The target is a DUF600 family protein from Aquimarina, or possibly one domain of it: MKERIVENIKRLSLHDSILKKIDRIEDKLILTVDWAKIEDYTEKNIEEGLVLGNCRLTFYELNNESLTIDFRGTPGNENIAPKEIEFDIKLFKEWLILDNKSVDENKYCLNGLIDYENKYGWLDWNFYFSKFELSWNNYITWEEWRNGKIVKKE

The starting binder is a 91-residue minibinder: MTRAEWLLRRVRRADRESRYFAFDELFDLVREALSEREFVKAYRAFRRGVRDGNLEDIEELVAILDEHRDNPEVREFAEALREVYGLPPAR

Co-folded model of the target and the binder:
């Protein structure tokens, strides 16, 4: 079963999601994550959140992309200024996302720890987009997850 | 009662949500005992293992923690994980 939402990216939490795949097609960015939460999912008479299995985030007309790594959160790097880096798909091998932030309707930030040139640092991946879609195959409710159910990952 | 002792009592609850948050706080308490590389591996294994109930990830986490058993907080955390997830005792 597959569902789509076109808007309200602010309800999406990617905390502890693992980025499994990145597809870049012209100016479209497609992210496949293995787990996500939707807060306040009331549109289908579900008054609690959802936990999603594998799902796809599609960002249309991607622009103004920037990647900044901050090494100051790791020992011995307190004086290293944040560094802008270029996108490299190899940086995101099974990447654990620690935080996601919707700054404006059309700006998104993903944050997590990466290994860059043999140093760990905190990556901020920022980009703008015109339209967002989320699709998933499987879900459970937040209460089901609390009670030990594991969402199916296809 | 110390914060670690209080958190260890919480992780022994059957409720997954209470264990999820208490384990997260316990991980912050022991992070200084780990090298940077160990921390990254342990955190990834911890988040996915607790998130999904994946025993392979929990076993990986415990193996990392076992390298630091001389730290009593690390040892207690590893033993709590073994108890909650039904893993065999350390060596």

The site spans target strands carrying Asp16, Ile18, Trp35, Leu96, Tyr120 and Trp122, the neighboring loops, and a helix carrying Trp145. The binder faces it with helices 2 and 3. All structures here are models, so every effect on binding is a prediction, not a measurement.

E73D shortens a glutamate in binder helix 5 that has no steady contact with the target. It makes predicted binding no different. Asp73 is equally uninvolved, and the starting binder remains the working design.

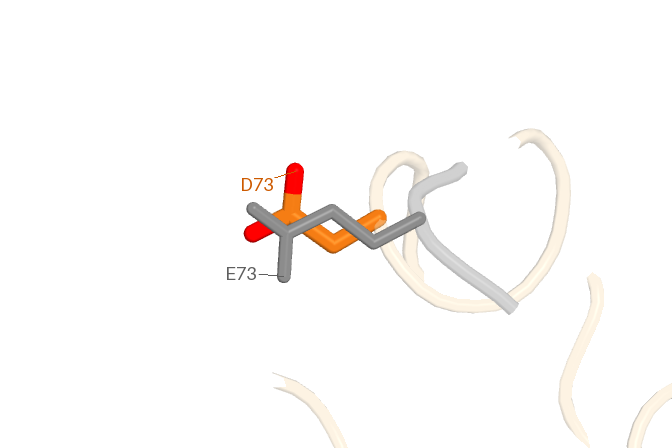
E73D, with no target residue near enough to draw; close-ups show old side chains in gray, new ones in orange and target residues in blue. Here and below, any dashes link polar atoms that lie close in one sampled model; the text goes by what most predictions agree on, which may be fewer bonds.

E17M/V40I/R51E changes Glu17 in helix 2, which forms a salt bridge with target Arg146, and two residues in helix 3. Val40 rests on target Tyr120, while Arg51 pairs with target Asp34, lies against Trp35 and hydrogen-bonds to the Asp16 backbone. The variant probably impairs binding severely and is dropped. It has no reliable modeled placement, but putting a negative charge beside target Asp34 is a plausible cause.

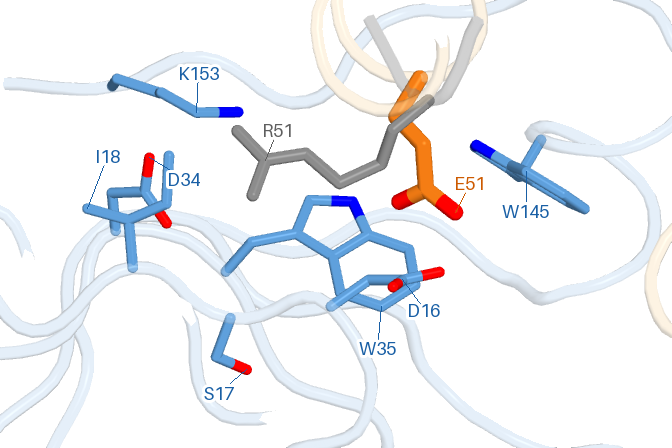
R51E laid onto the earlier pose, near target Asp16, Asp34, Trp35 and Lys153.

R31A trims a helix 2 arginine with no lasting target contact. The binding outlook is positive, and this becomes the working design. Ala31 does not reach the target either, but binder Phe39 and Tyr43 now meet target Trp122, and Tyr43 also meets Leu113. The effect seems indirect, and the contacts do not reveal its cause.

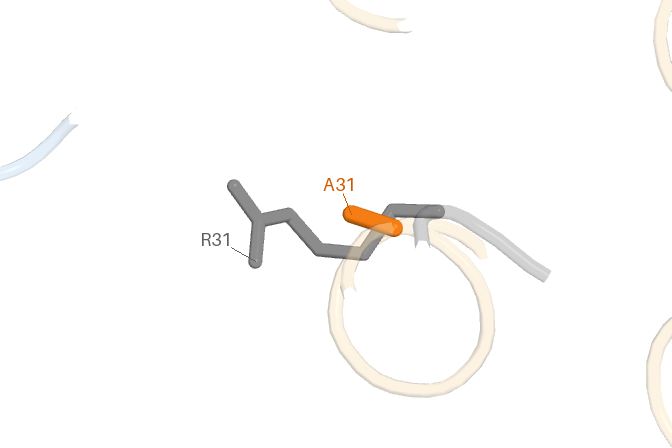
R31A, with no target residue close enough to show.

In R16Q/Y20K/R48L, the old Arg16 lies along target Trp145, Arg146 and Gly148, Tyr20 touches target His15, Asp16 and Trp145, and Arg48 rests on target Ile18. The predicted outcome is a gain of affinity, and all three changes are kept. Gln16 retains hydrogen bonds to the target backbone, Lys20 bonds to target His15 and pairs with Asp16, and Leu48 covers target Ile18. A positive charge by an acid and a leucine on a nonpolar surface both make sense, though no single change can be credited.

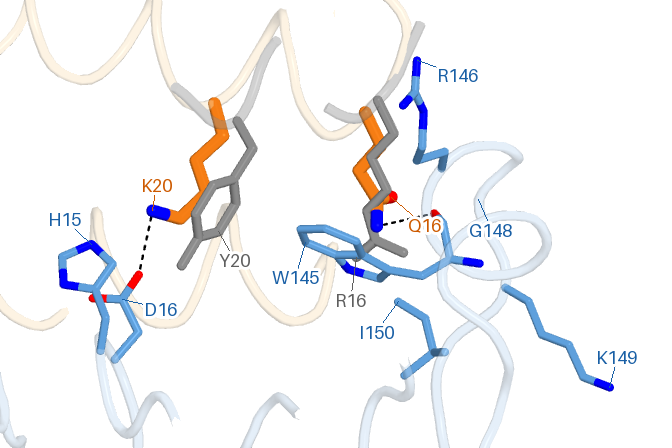
R16Q/Y20K beside target His15, Asp16, Trp145 and Arg146.

E36L/F39L/L48A alters three helix 3 residues. Glu36 hydrogen-bonds to target Asn77 and the Tyr120 backbone, Phe39 sits against target Pro75 and Trp122, and Leu48 covers target Ile18. The set makes modeled binding much weaker and is discarded. No dependable pose emerges, perhaps because hydrogen bonds and nonpolar bulk are removed together.

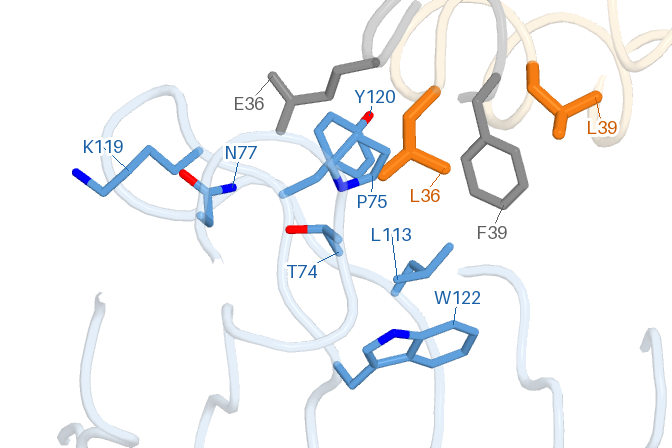
E36L/F39L near target Pro75, Asn77, Tyr120 and Trp122.

E36M/R44K replaces the same Glu36 along with Arg44, which hydrogen-bonds to the backbone of target Glu94. It probably makes no difference to binding, and the working design stays. Met36 trades hydrogen bonds for nonpolar contact with target Leu113 and Tyr120, while Lys44 keeps the backbone bond and reaches target Leu96. Both appear to be workable substitutes.

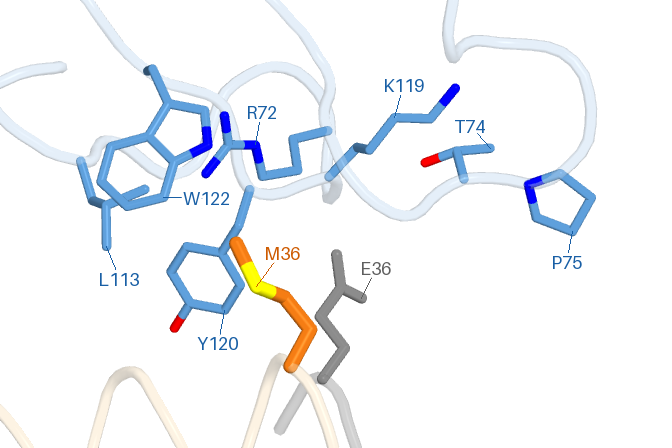
E36M beside target Leu113 and Tyr120.

E17Q/R51Y removes the charges that pair with target Arg146 and Asp34, respectively. The binding outlook is strongly negative, so neither change is kept. The model cannot place this variant with confidence. A stiff, neutral tyrosine is presumably a poor stand-in for an arginine reaching between target Asp16, Asp34 and Trp35.

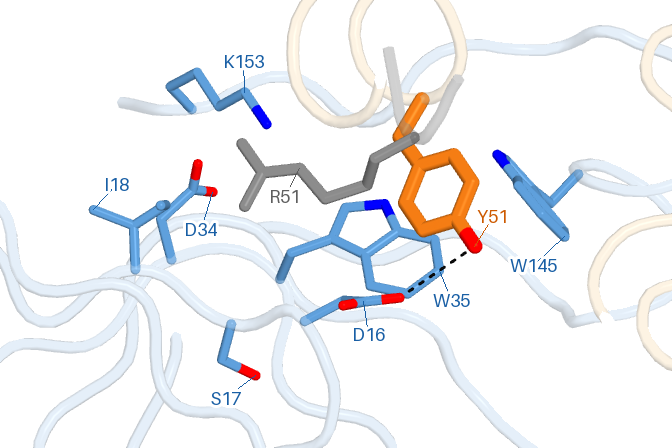
R51Y near target Asp16, Asp34 and Trp35.

E17A/E36D/R51Q neutralizes those two positions again and shortens Glu36, the partner of target Asn77 and Tyr120. The prediction is a large loss of affinity, and the variant is set aside. Its pose is also uncertain. Glutamine can hydrogen-bond but cannot form a salt bridge with target Asp34, which may matter, although every Arg51 replacement so far has come with a change at Glu17.

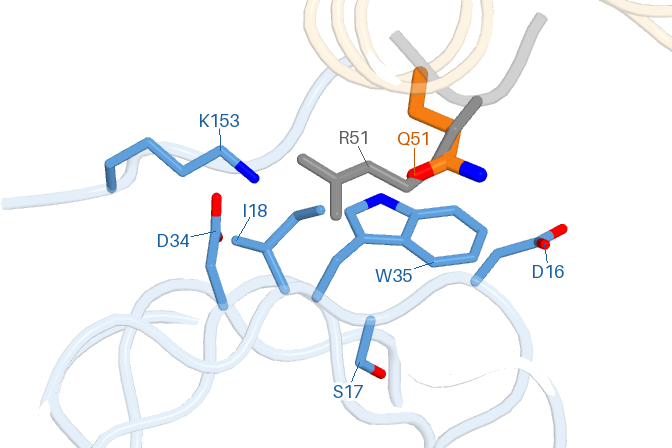
R51Q near target Asp16, Asp34 and Trp35.

L48V/D52W changes Leu48, on target Ile18, and Asp52, which pairs with target Lys153. It makes predicted binding much weaker and is not adopted. Val48 only grazes target Ile18 and Leu96, while Trp52 lies against target Trp35, Ile150 and Lys153. The binder shifts, and its Glu17 loses target Trp145 and Arg146. The bulky ring may gain contact at the cost of the overall fit.

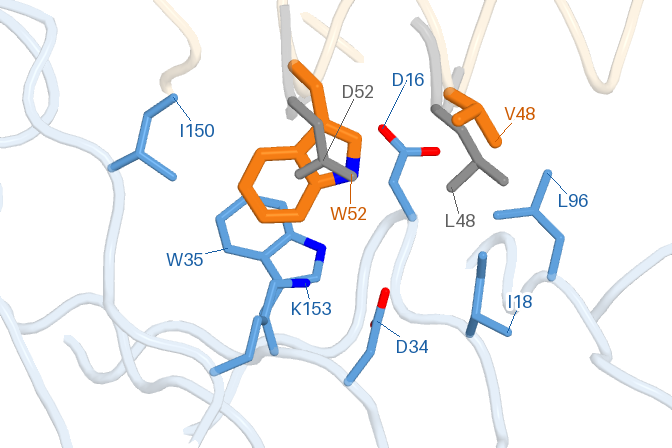
L48V/D52W among target Ile18, Trp35, Ile150 and Lys153.

D15N/R44I replaces the binder's loop residue Asp15, paired with target Arg146, and Arg44, bonded to the target's Glu94 backbone. It probably impairs binding, and the working design stands. Asn15 holds no steady contact, and Ile44 just brushes target Leu96. Unlike lysine, isoleucine has no side-chain donor for the backbone bond, so either lost polar link could be responsible.

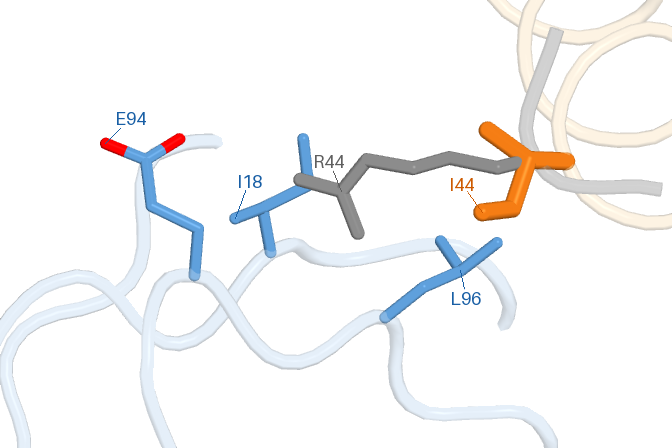
R44I near target Ile18, Glu94 and Leu96.

V40A/Y43L shrinks Val40, which touches target Leu113 and Tyr120, and Tyr43, which touches target Leu96 and Trp122. The binding outlook is favorable, and the pair enters the working design. Ala40 still meets target Tyr120, Leu43 meets target Leu98 and Trp122, and binder Phe39 gains target Leu113. Smaller side chains may let helix 3 settle more snugly into this hydrophobic patch.

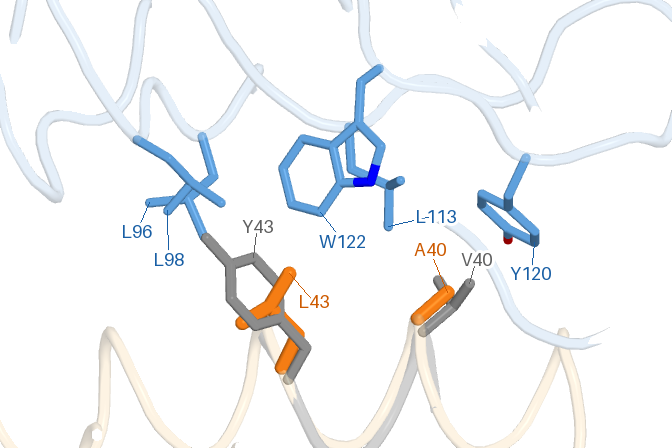
V40A/Y43L against target Leu98, Tyr120 and Trp122.

E17A alone removes the glutamate that touches target Trp145 and pairs with Arg146. Predicted affinity is essentially unchanged, and Glu17 stays. Ala17 makes no steady contact, so that salt bridge looks dispensable. This points toward Arg51 as the costlier loss in the variants that changed both, though they had a different background and some carried a third change.

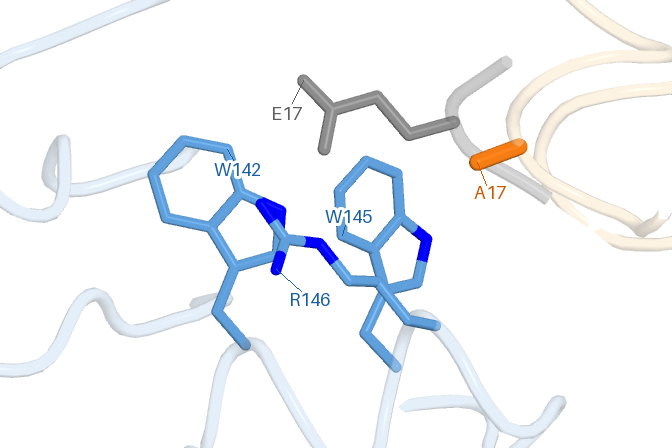
E17A beside target Trp142, Trp145 and Arg146.

F39M/L43V changes Phe39, against target Pro75, Leu113 and Trp122, and Leu43, against target Leu98 and Trp122. It makes modeled binding weaker and is dropped. Met39 touches target Thr74, Pro75 and Leu113, and Val43 keeps only Leu98. Neither reaches target Trp122, suggesting that this patch needs enough bulk to cover the tryptophan.

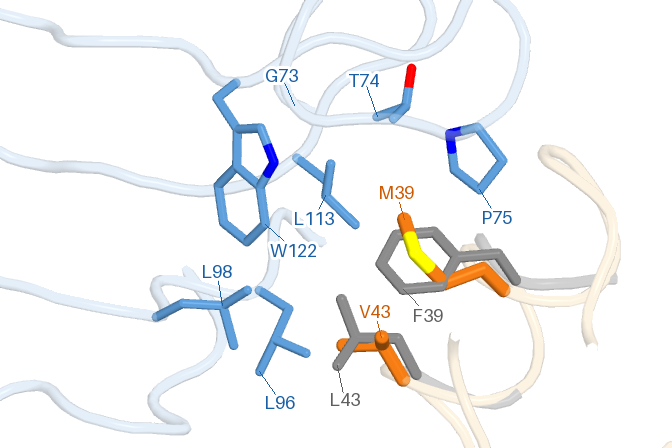
F39M/L43V near target Pro75, Leu98, Leu113 and Trp122.

Q16R/A40V/L48R restores three starting residues where Gln16 touches target Trp145 and Arg146, Ala40 touches target Tyr120, and Leu48 touches target Ile18. It probably impairs binding greatly and is not kept. Arg16 adds hydrogen bonds to the target backbone, and Val40 stays on Tyr120. Arg48 leaves target Ile18 to pair with Glu94, close to the like charge of the target's Lys20. Binder Phe39 and Leu43 both lose target Trp122, and the new polar contacts apparently do not make up for the lost packing.

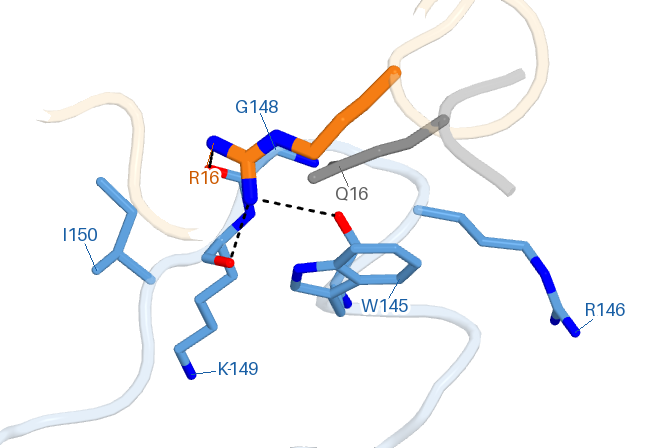
Q16R beside target Trp145, Arg146, Gly148 and Lys149.

R13T/V84I changes residues in binder helices 1 and 5, neither in steady contact with the target. The binding outlook is positive, making this the working design. The new residues also stay off the target. Elsewhere, binder Arg19 takes over from Lys20 in pairing with target Asp16, binder Leu43 gains target Leu113, and binder Arg44 gains target Leu96, while the Glu17 salt bridge disappears. How the changes cause this is unclear.

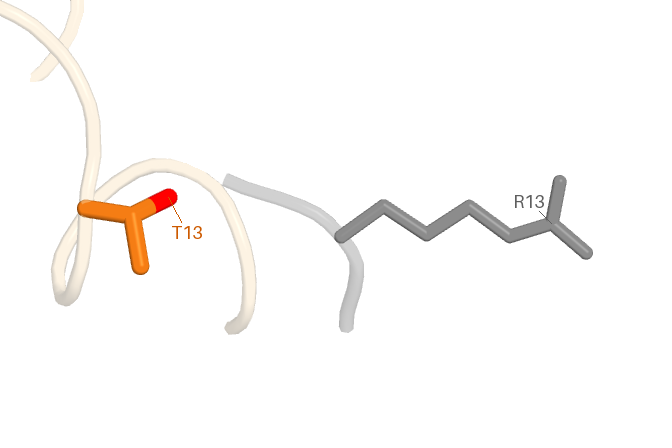
R13T, with the old binder laid onto the new pose and no target residue near enough to draw.

K20Y/E36K replaces Lys20, resting on target His15, and reverses the charge of Glu36, bonded to target Asn77 and Tyr120. A large loss of affinity is predicted, and the working design is retained. Tyr20 bonds to target Asp16 and touches Trp145, but Lys36 meets only target Gly73. The binder shifts, losing its Arg19 salt bridge and some hydrophobic contact. Since earlier designs accommodated Tyr20, Lys36 is the likelier culprit, though it is not tested alone.

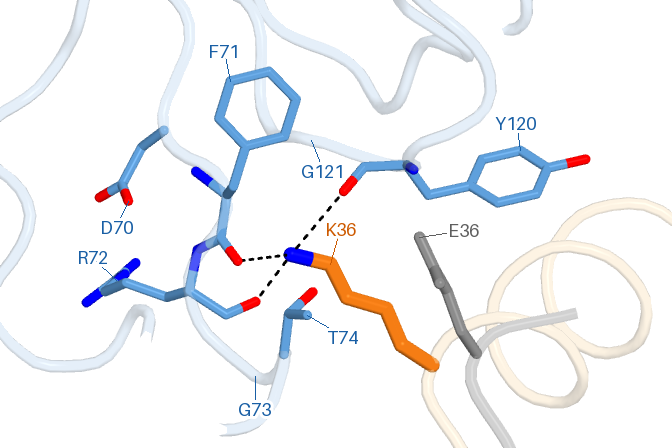
E36K near target Arg72, Gly73 and Tyr120.

The best design overall carries R13T/R16Q/Y20K/R31A/V40A/Y43L/R48L/V84I. It has a confidently modeled interface and is predicted to bind far better than the starting binder.

Its sequence is: MTRAEWLLRRVRTADQESRKFAFDELFDLVAEALSEREFAKALRAFRLGVRDGNLEDIEELVAILDEHRDNPEVREFAEALREIYGLPPAR

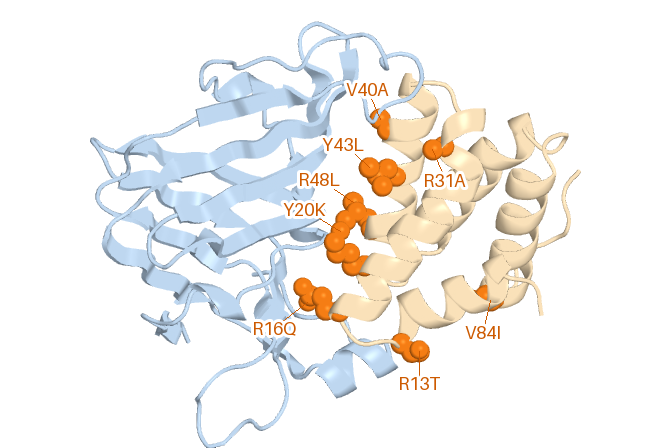
The final complex, with the target in pale blue, the binder in pale orange and side chains that differ from the start as orange spheres.

For this target, the predictions favor a binder whose helix 3 combines close hydrophobic packing with well-placed polar side chains. Aromatic Phe39, small Ala40 and medium-sized Leu43 cover the target patch of Pro75, Leu98, Leu113, Tyr120 and Trp122, and Leu48 covers target Ile18. Binder Arg51 pairs with target Asp34 while lying on Trp35, Arg47 pairs with target Asp16, and Asp52 pairs with target Lys153. Position 44 suits arginine or lysine, which can bond to the target's Glu94 backbone, and position 36 accepts glutamate or methionine beside target Tyr120. On helix 2, Gln16 and Lys20 meet target His15, Arg19 pairs with target Asp16, and position 17 appears forgiving.

The predictions argue against replacing Arg51, uncovering target Trp122, putting anything smaller or charged in place of Leu48, and introducing tryptophan at 52 or lysine at 36. These preferences come from combined changes, so they are firmer as a pattern than as rules for single residues.